# Reading a nanobody interface with a Crinkler effector domain

An arginine stands on a helix of the target, directly after a glutamate, so opposite charges sit side by side next to a hydrophobic patch. The target is a Crinkler effector protein N-terminal domain-containing protein from Gigasporaceae, and the binder is a nanobody. All structures and binding effects here are predicted by a model, and none is an experimental finding.

Target sequence: MAIINLNCVVSGRNPENKTFTIEISNDKKYKLLKHVVKERLAPLFDSIPSTQIILRSSPNNGPIFKPMIRIPKDFTTSPDENGVHIYVDPKKLIFFICIM

Starting nanobody: QVQLQESGGGLVQPGGSLRLSCTASESSYSPFRMGWYRQISGKERELVARIMIGGSETDYSDSVKGRFTITRDNTKNTVYLQMNSLKRGDTAVYYCNAFLIGSDDYADIWGQGTQVTVSS

Numbering runs sequentially along each chain, with no antibody scheme. The charged pair is target Glu39 and Arg40, and the patch includes target Leu32, His35 and Val36. Every substitution is in the binder, and each variant is built on and compared with the running best.

## CDR3 and CDR2 along the helix

Variant 1 makes D108N in CDR3, where Asp108 lies near the like charge of target Glu39. It ranks higher and becomes the running best. Asn108 has no stable partner, so the gain probably comes from removing repulsion while keeping the side chain's shape.

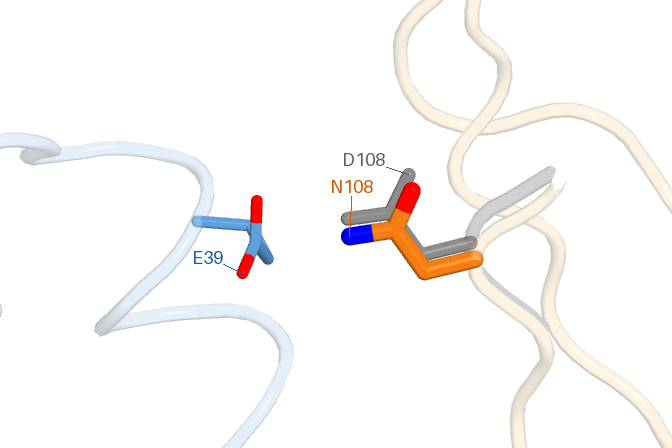
D108N near target Glu39, with the old side chain gray, the new one orange and target residues blue. Only one of the repeated predictions is pictured each time, with dashes for its possible hydrogen bonds; the discussion ignores those that don't recur across predictions.

Variant 2 makes D105Y, replacing a CDR3 aspartate that only grazes target Leu32. The modelled interaction gets much weaker. No reliable placement emerges, and so slight an original contact does not explain the loss.

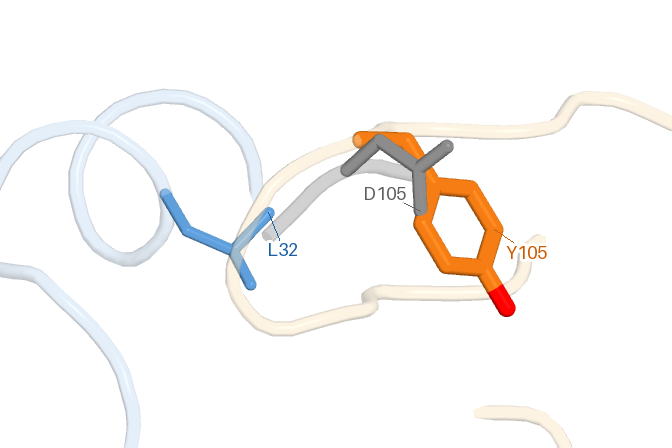
D105Y laid onto the earlier design's pose, beside target Leu32.

Variant 3 makes E57N in CDR2, where Glu57 forms a salt bridge with target Arg40. It ranks far lower, and its binding mode is uncertain. A neutral amide cannot replace the charge pairing, which is a likely cause.

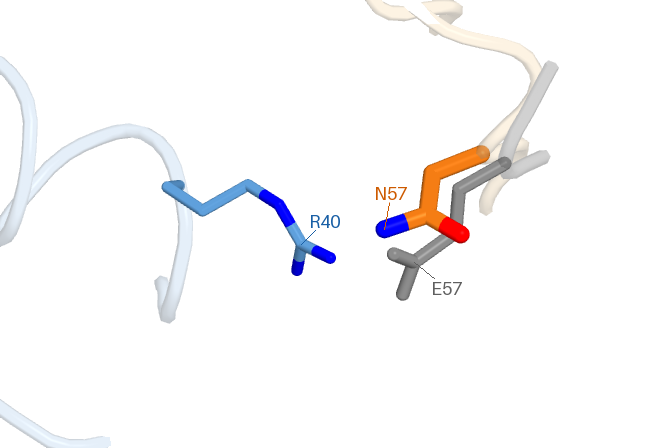
E57N beside target Arg40.

In variant 4, I101Y replaces the CDR3 isoleucine resting against target Lys28, Leu32 and Val36. The ranking falls sharply. The model cannot place the binder with confidence; perhaps the larger ring is hard to accommodate in the loop as it stands.

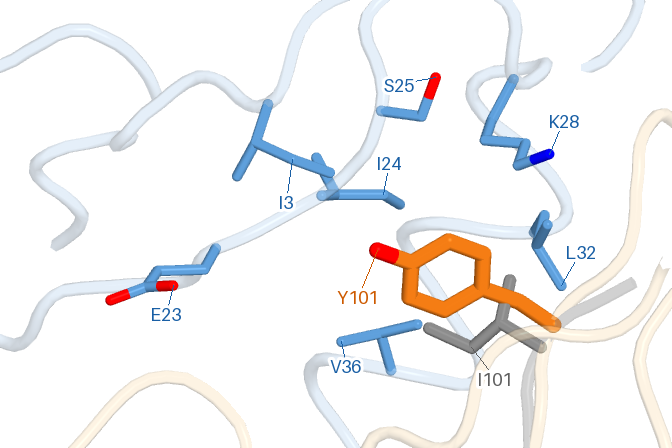
I101Y among target Ile24, Ser25, Lys28, Leu32 and Val36.

Variant 5, E57D, shortens the acid that pairs with target Arg40. The modelled interaction gets weaker, and the pose becomes uncertain. Aspartate keeps the charge but may have too little reach to hold the arginine unaided.

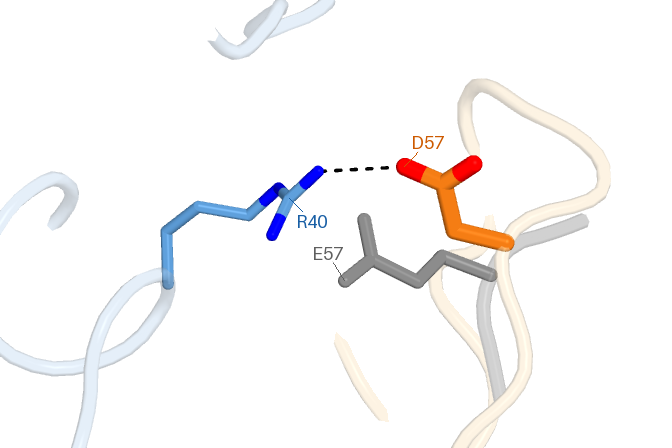
E57D beside target Arg40.

Variant 6 combines E57D, D105Y and Y106V. Glu57 pairs with target Arg40, Asp105 brushes target Leu32, and Tyr106 lies against target Leu32 and His35. The combination ranks far lower and has no dependable pose. The first two substitutions have each lost ground alone, so little can be inferred about Val106.

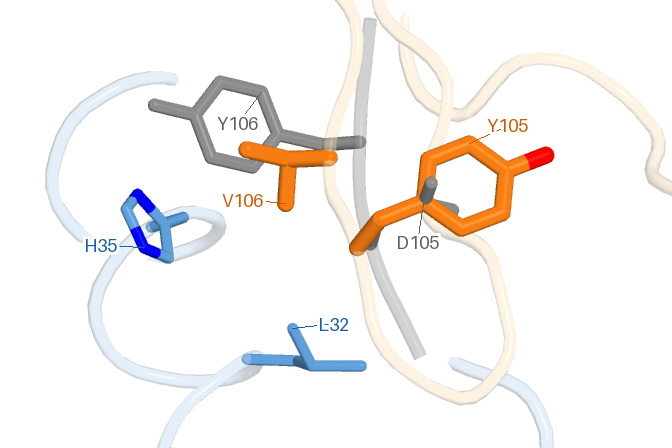
Y106V and D105Y near target Leu32 and His35.

## CDR1 and the hydrophobic patch

Variant 7 pairs S30R with I101Y. Ser30 has no lasting target contact, while Ile101 touches target Lys28, Leu32 and Val36. Its rank is far lower, with the binder's position unresolved. This resembles I101Y alone, leaving the effect of Arg30 unknown.

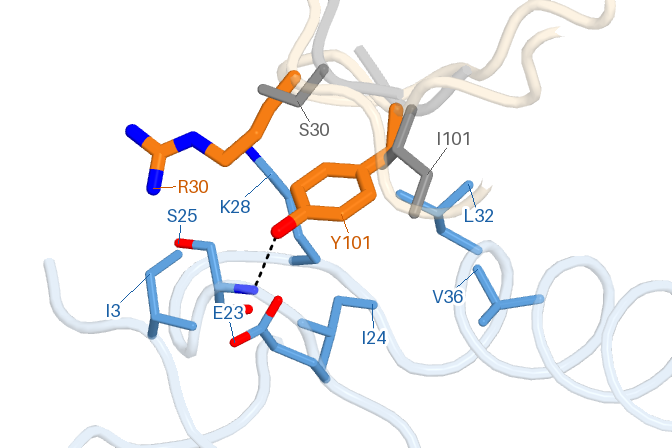
I101Y and S30R, with target Ile24, Lys28, Leu32 and Val36.

Variant 8 makes F32Q, replacing a ring that nestles against target Val36 and Arg40. A much weaker modelled interaction follows, with no trustworthy pose. Flexible, polar glutamine is probably a poor substitute for a flat hydrophobic surface here.

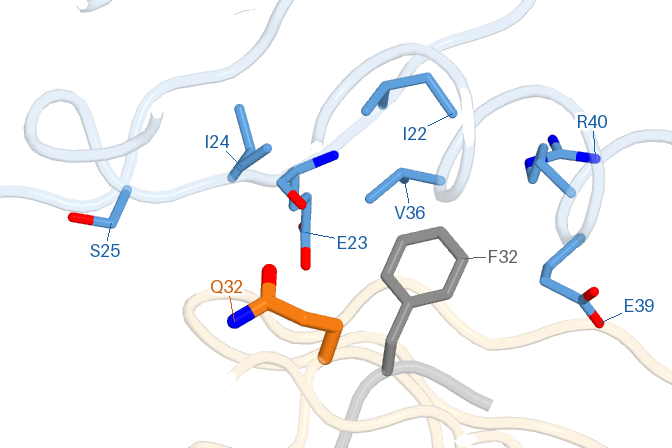
F32Q near target Val36, Glu39 and Arg40.

## Around the charged pair

Variant 9 combines G55D and E57D. Gly55 has no persistent partner, and Glu57 bridges to target Arg40. This variant ranks higher, and both substitutions enter the running best. Asp55 and Asp57 each form a salt bridge with the arginine. Since E57D alone ranks lower, adding Asp55 makes the difference, plausibly because the broad guanidinium group can engage both short acids at once.

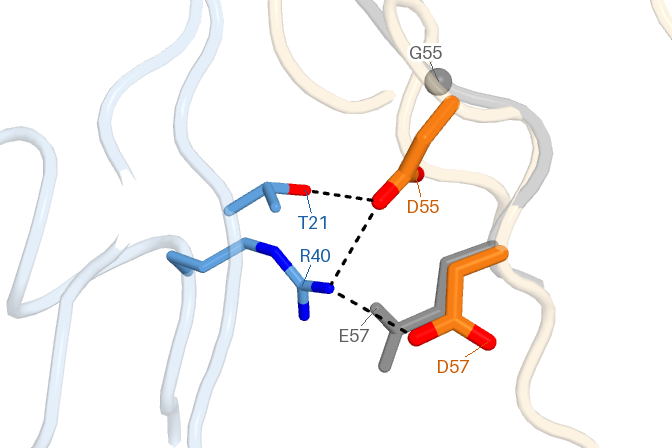
G55D and E57D with target Thr21 and Arg40.

Variant 10 makes R33K in CDR1, where Arg33 forms a salt bridge with target Glu39. The modelled interaction gets stronger, and Lys33 is carried forward. It keeps the bridge, lies against the glutamate and hydrogen-bonds to its backbone. Elsewhere, binder Asp55 loses its bridge to target Arg40, and binder Arg50 gives up a backbone hydrogen bond to target Ala42 and sits near the like charge of Arg40. The closer fit of lysine may outweigh these costs.

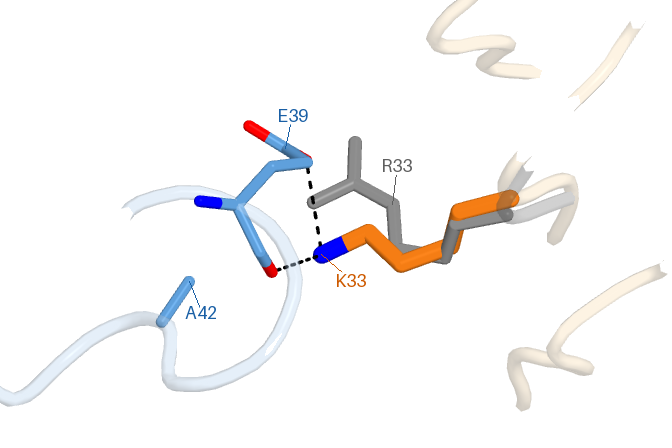
R33K with target Glu39 and Ala42.

## CDR1 and CDR3 together

Variant 11 makes K33R, D105Y and Y106V. Lys33 holds target Glu39, Asp105 skims target Leu32, and Tyr106 contacts target Leu32 and His35, with a hydrogen bond to the histidine. It ranks far lower, and no convincing complex is predicted. Tyr105 is a suspect, since every variant carrying it drops steeply, but the substitutions are not separated here.

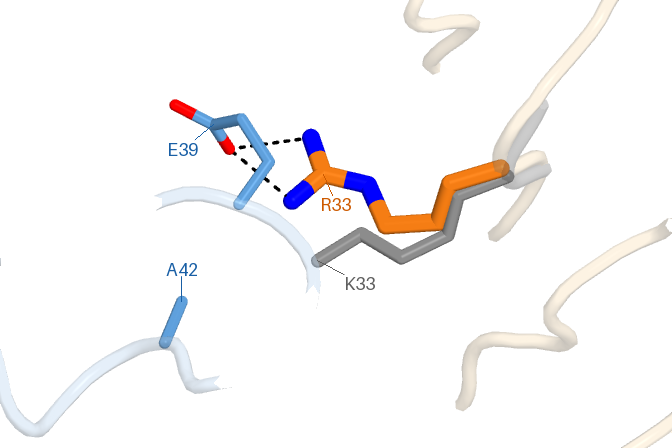
K33R with target Glu39 and Ala42.

Variant 12 makes K33R, I101Y and Y106V. Lys33 and Tyr106 begin with the contacts just described, and Ile101 by now rests against target Ile24 and Val36. The variant ranks higher, so all three substitutions pass into the running best.

Tyr101 spans target Ile24, Lys28, Leu32 and Val36 and hydrogen-bonds to the backbone of target Ser25. Val106 touches only target His35, and Arg33 keeps just the backbone bond to target Glu39. Binder Phe32 trades target Ile22 and Arg40 for Glu39. Binder Arg50 regains its bond to target Ala42 and escapes the repulsion, while binder Asp55 gains a backbone bond to target Thr21.

Why does Tyr101 fare differently now? Shrinking binder residue 106 may make room for it near target Leu32. However, CDR2 has also changed since variants 4 and 7, and no single substitution can take the credit.

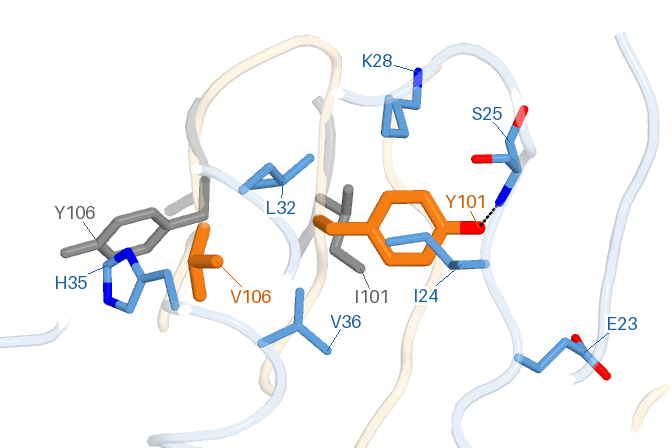
I101Y and Y106V with target Ile24, Ser25, Lys28, Leu32, His35 and Val36.

## The rings facing the helix and the CDR2 edge

Variant 13, F32Y, adds a hydroxyl to the ring lying against target Val36 and Glu39. The modelled interaction gets far weaker, and the pose is unreliable. The hydroxyl may lack either room or a hydrogen-bonding partner.

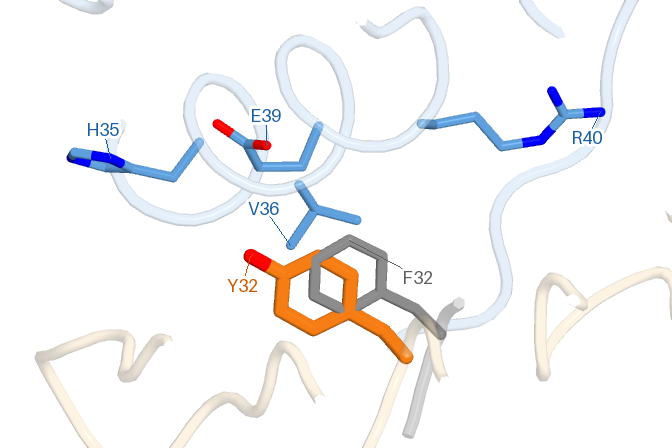
F32Y near target His35, Val36, Glu39 and Arg40.

Variant 14 joins F32Y to G102I. Phe32 meets target Val36 and Glu39, and Gly102 lightly touches target Lys28 and Leu32. The pair ranks far lower, without a settled placement. F32Y could account for this by itself, so the effect of Ile102 stays open.

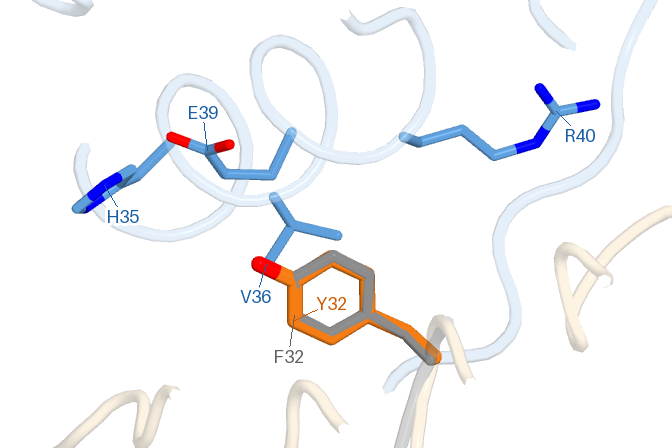
F32Y laid onto the earlier design's pose, near target Val36 and Glu39.

Variant 15 makes D55E and F99W. At this stage Asp55 bridges to target Arg40, lies against target Thr21 and bonds to its backbone, while Phe99 touches target Glu39. The ranking is much lower. Glu55 keeps the salt bridge and the Thr21 contact, though its hydrogen bond leaves the backbone for the side chain, and Trp99 still meets Glu39. Such similar contacts do not explain so large a drop.

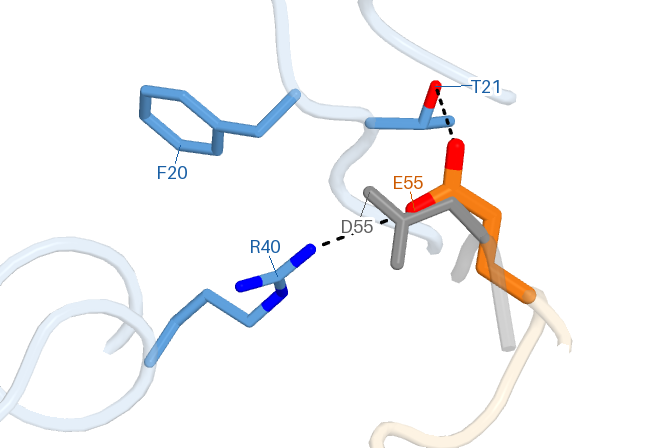
D55E with target Phe20, Thr21 and Arg40.

Variant 16 makes R50W, removing the arginine that hydrogen-bonds to the backbone of target Ala42. The modelled interaction gets much weaker, and the model finds no secure pose. A rigid, bulky indole probably cannot reach that backbone as the slender arginine does.

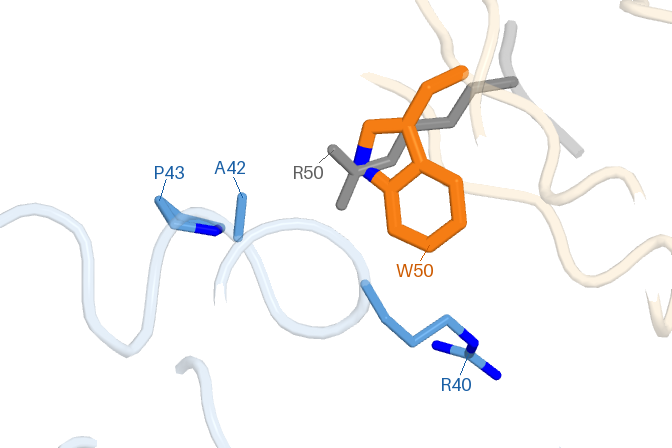
R50W near target Arg40, Ala42 and Pro43.

## Back at the hydrophobic patch

Variant 17, V106I, lengthens the side chain touching target His35. Its rank is about the same, and the running best keeps valine. Ile106 also reaches target Leu32 and Val36, perhaps adding little because binder Tyr101 already contacts both.

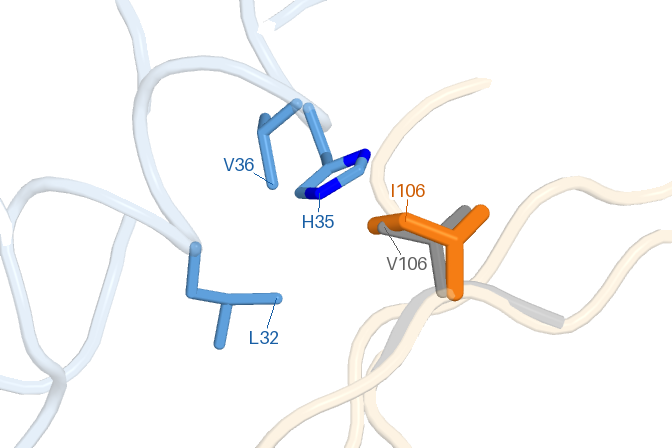
V106I with target Leu32, His35 and Val36.

Variant 18 combines F32Y, R33G and Y101H. Phe32 touches target Val36 and Glu39, Arg33 bonds to the Glu39 backbone, and Tyr101 covers the patch and bonds to target Ser25. It ranks far lower, with no credible placement. Glycine and histidine both offer less surface, but F32Y is damaging alone, so their shares are unknown.

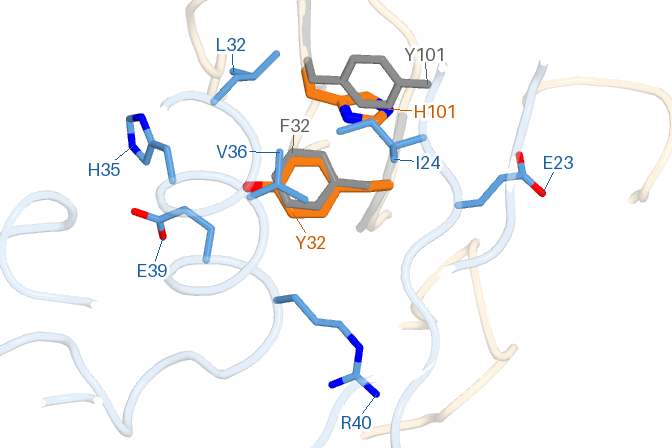
Y101H and F32Y laid onto the earlier design's pose, with target Ile24, Leu32, Val36 and Glu39.

## What this target wants

The overall best is variant 12, which ranks far higher than the start and has a confidently predicted interface. It carries G55D, E57D, I101Y, Y106V and D108N, with residue 33 back to arginine.

Final nanobody: QVQLQESGGGLVQPGGSLRLSCTASESSYSPFRMGWYRQISGKERELVARIMIGDSDTDYSDSVKGRFTITRDNTKNTVYLQMNSLKRGDTAVYYCNAFLYGSDDVANIWGQGTQVTVSS

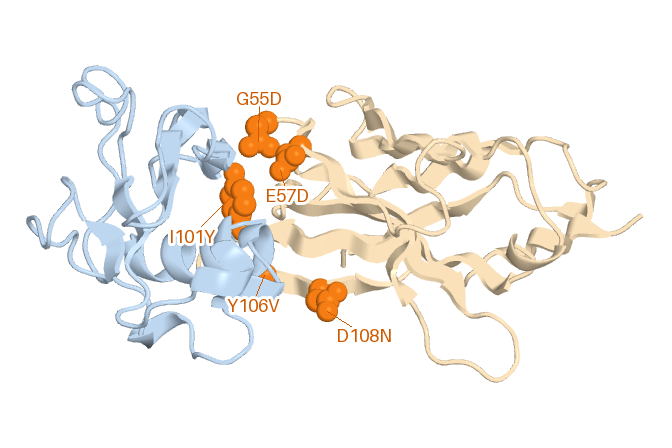
The final complex, with the target pale blue, the binder pale orange and side chains that differ from the start as orange spheres.

Around target Arg40, the predictions favor aspartates at binder positions 55 and 57 together, with binder Met52 lying alongside and binder Arg50 reaching the backbone of target Ala42. Near target Glu39, they favor arginine or lysine at 33 and a neutral residue at 108, with Phe99 retained.

On the hydrophobic patch, they favor phenylalanine at binder position 32, and tyrosine at 101 in combination with valine or isoleucine at 106. They disfavor glutamine or tyrosine at 32, tryptophan at 50, asparagine at 57, tyrosine at 105, and Glu55 combined with Trp99. Asp57 and Tyr101 each rank lower when introduced alone, so the predictions support keeping them with the substitutions that accompany them in the final design.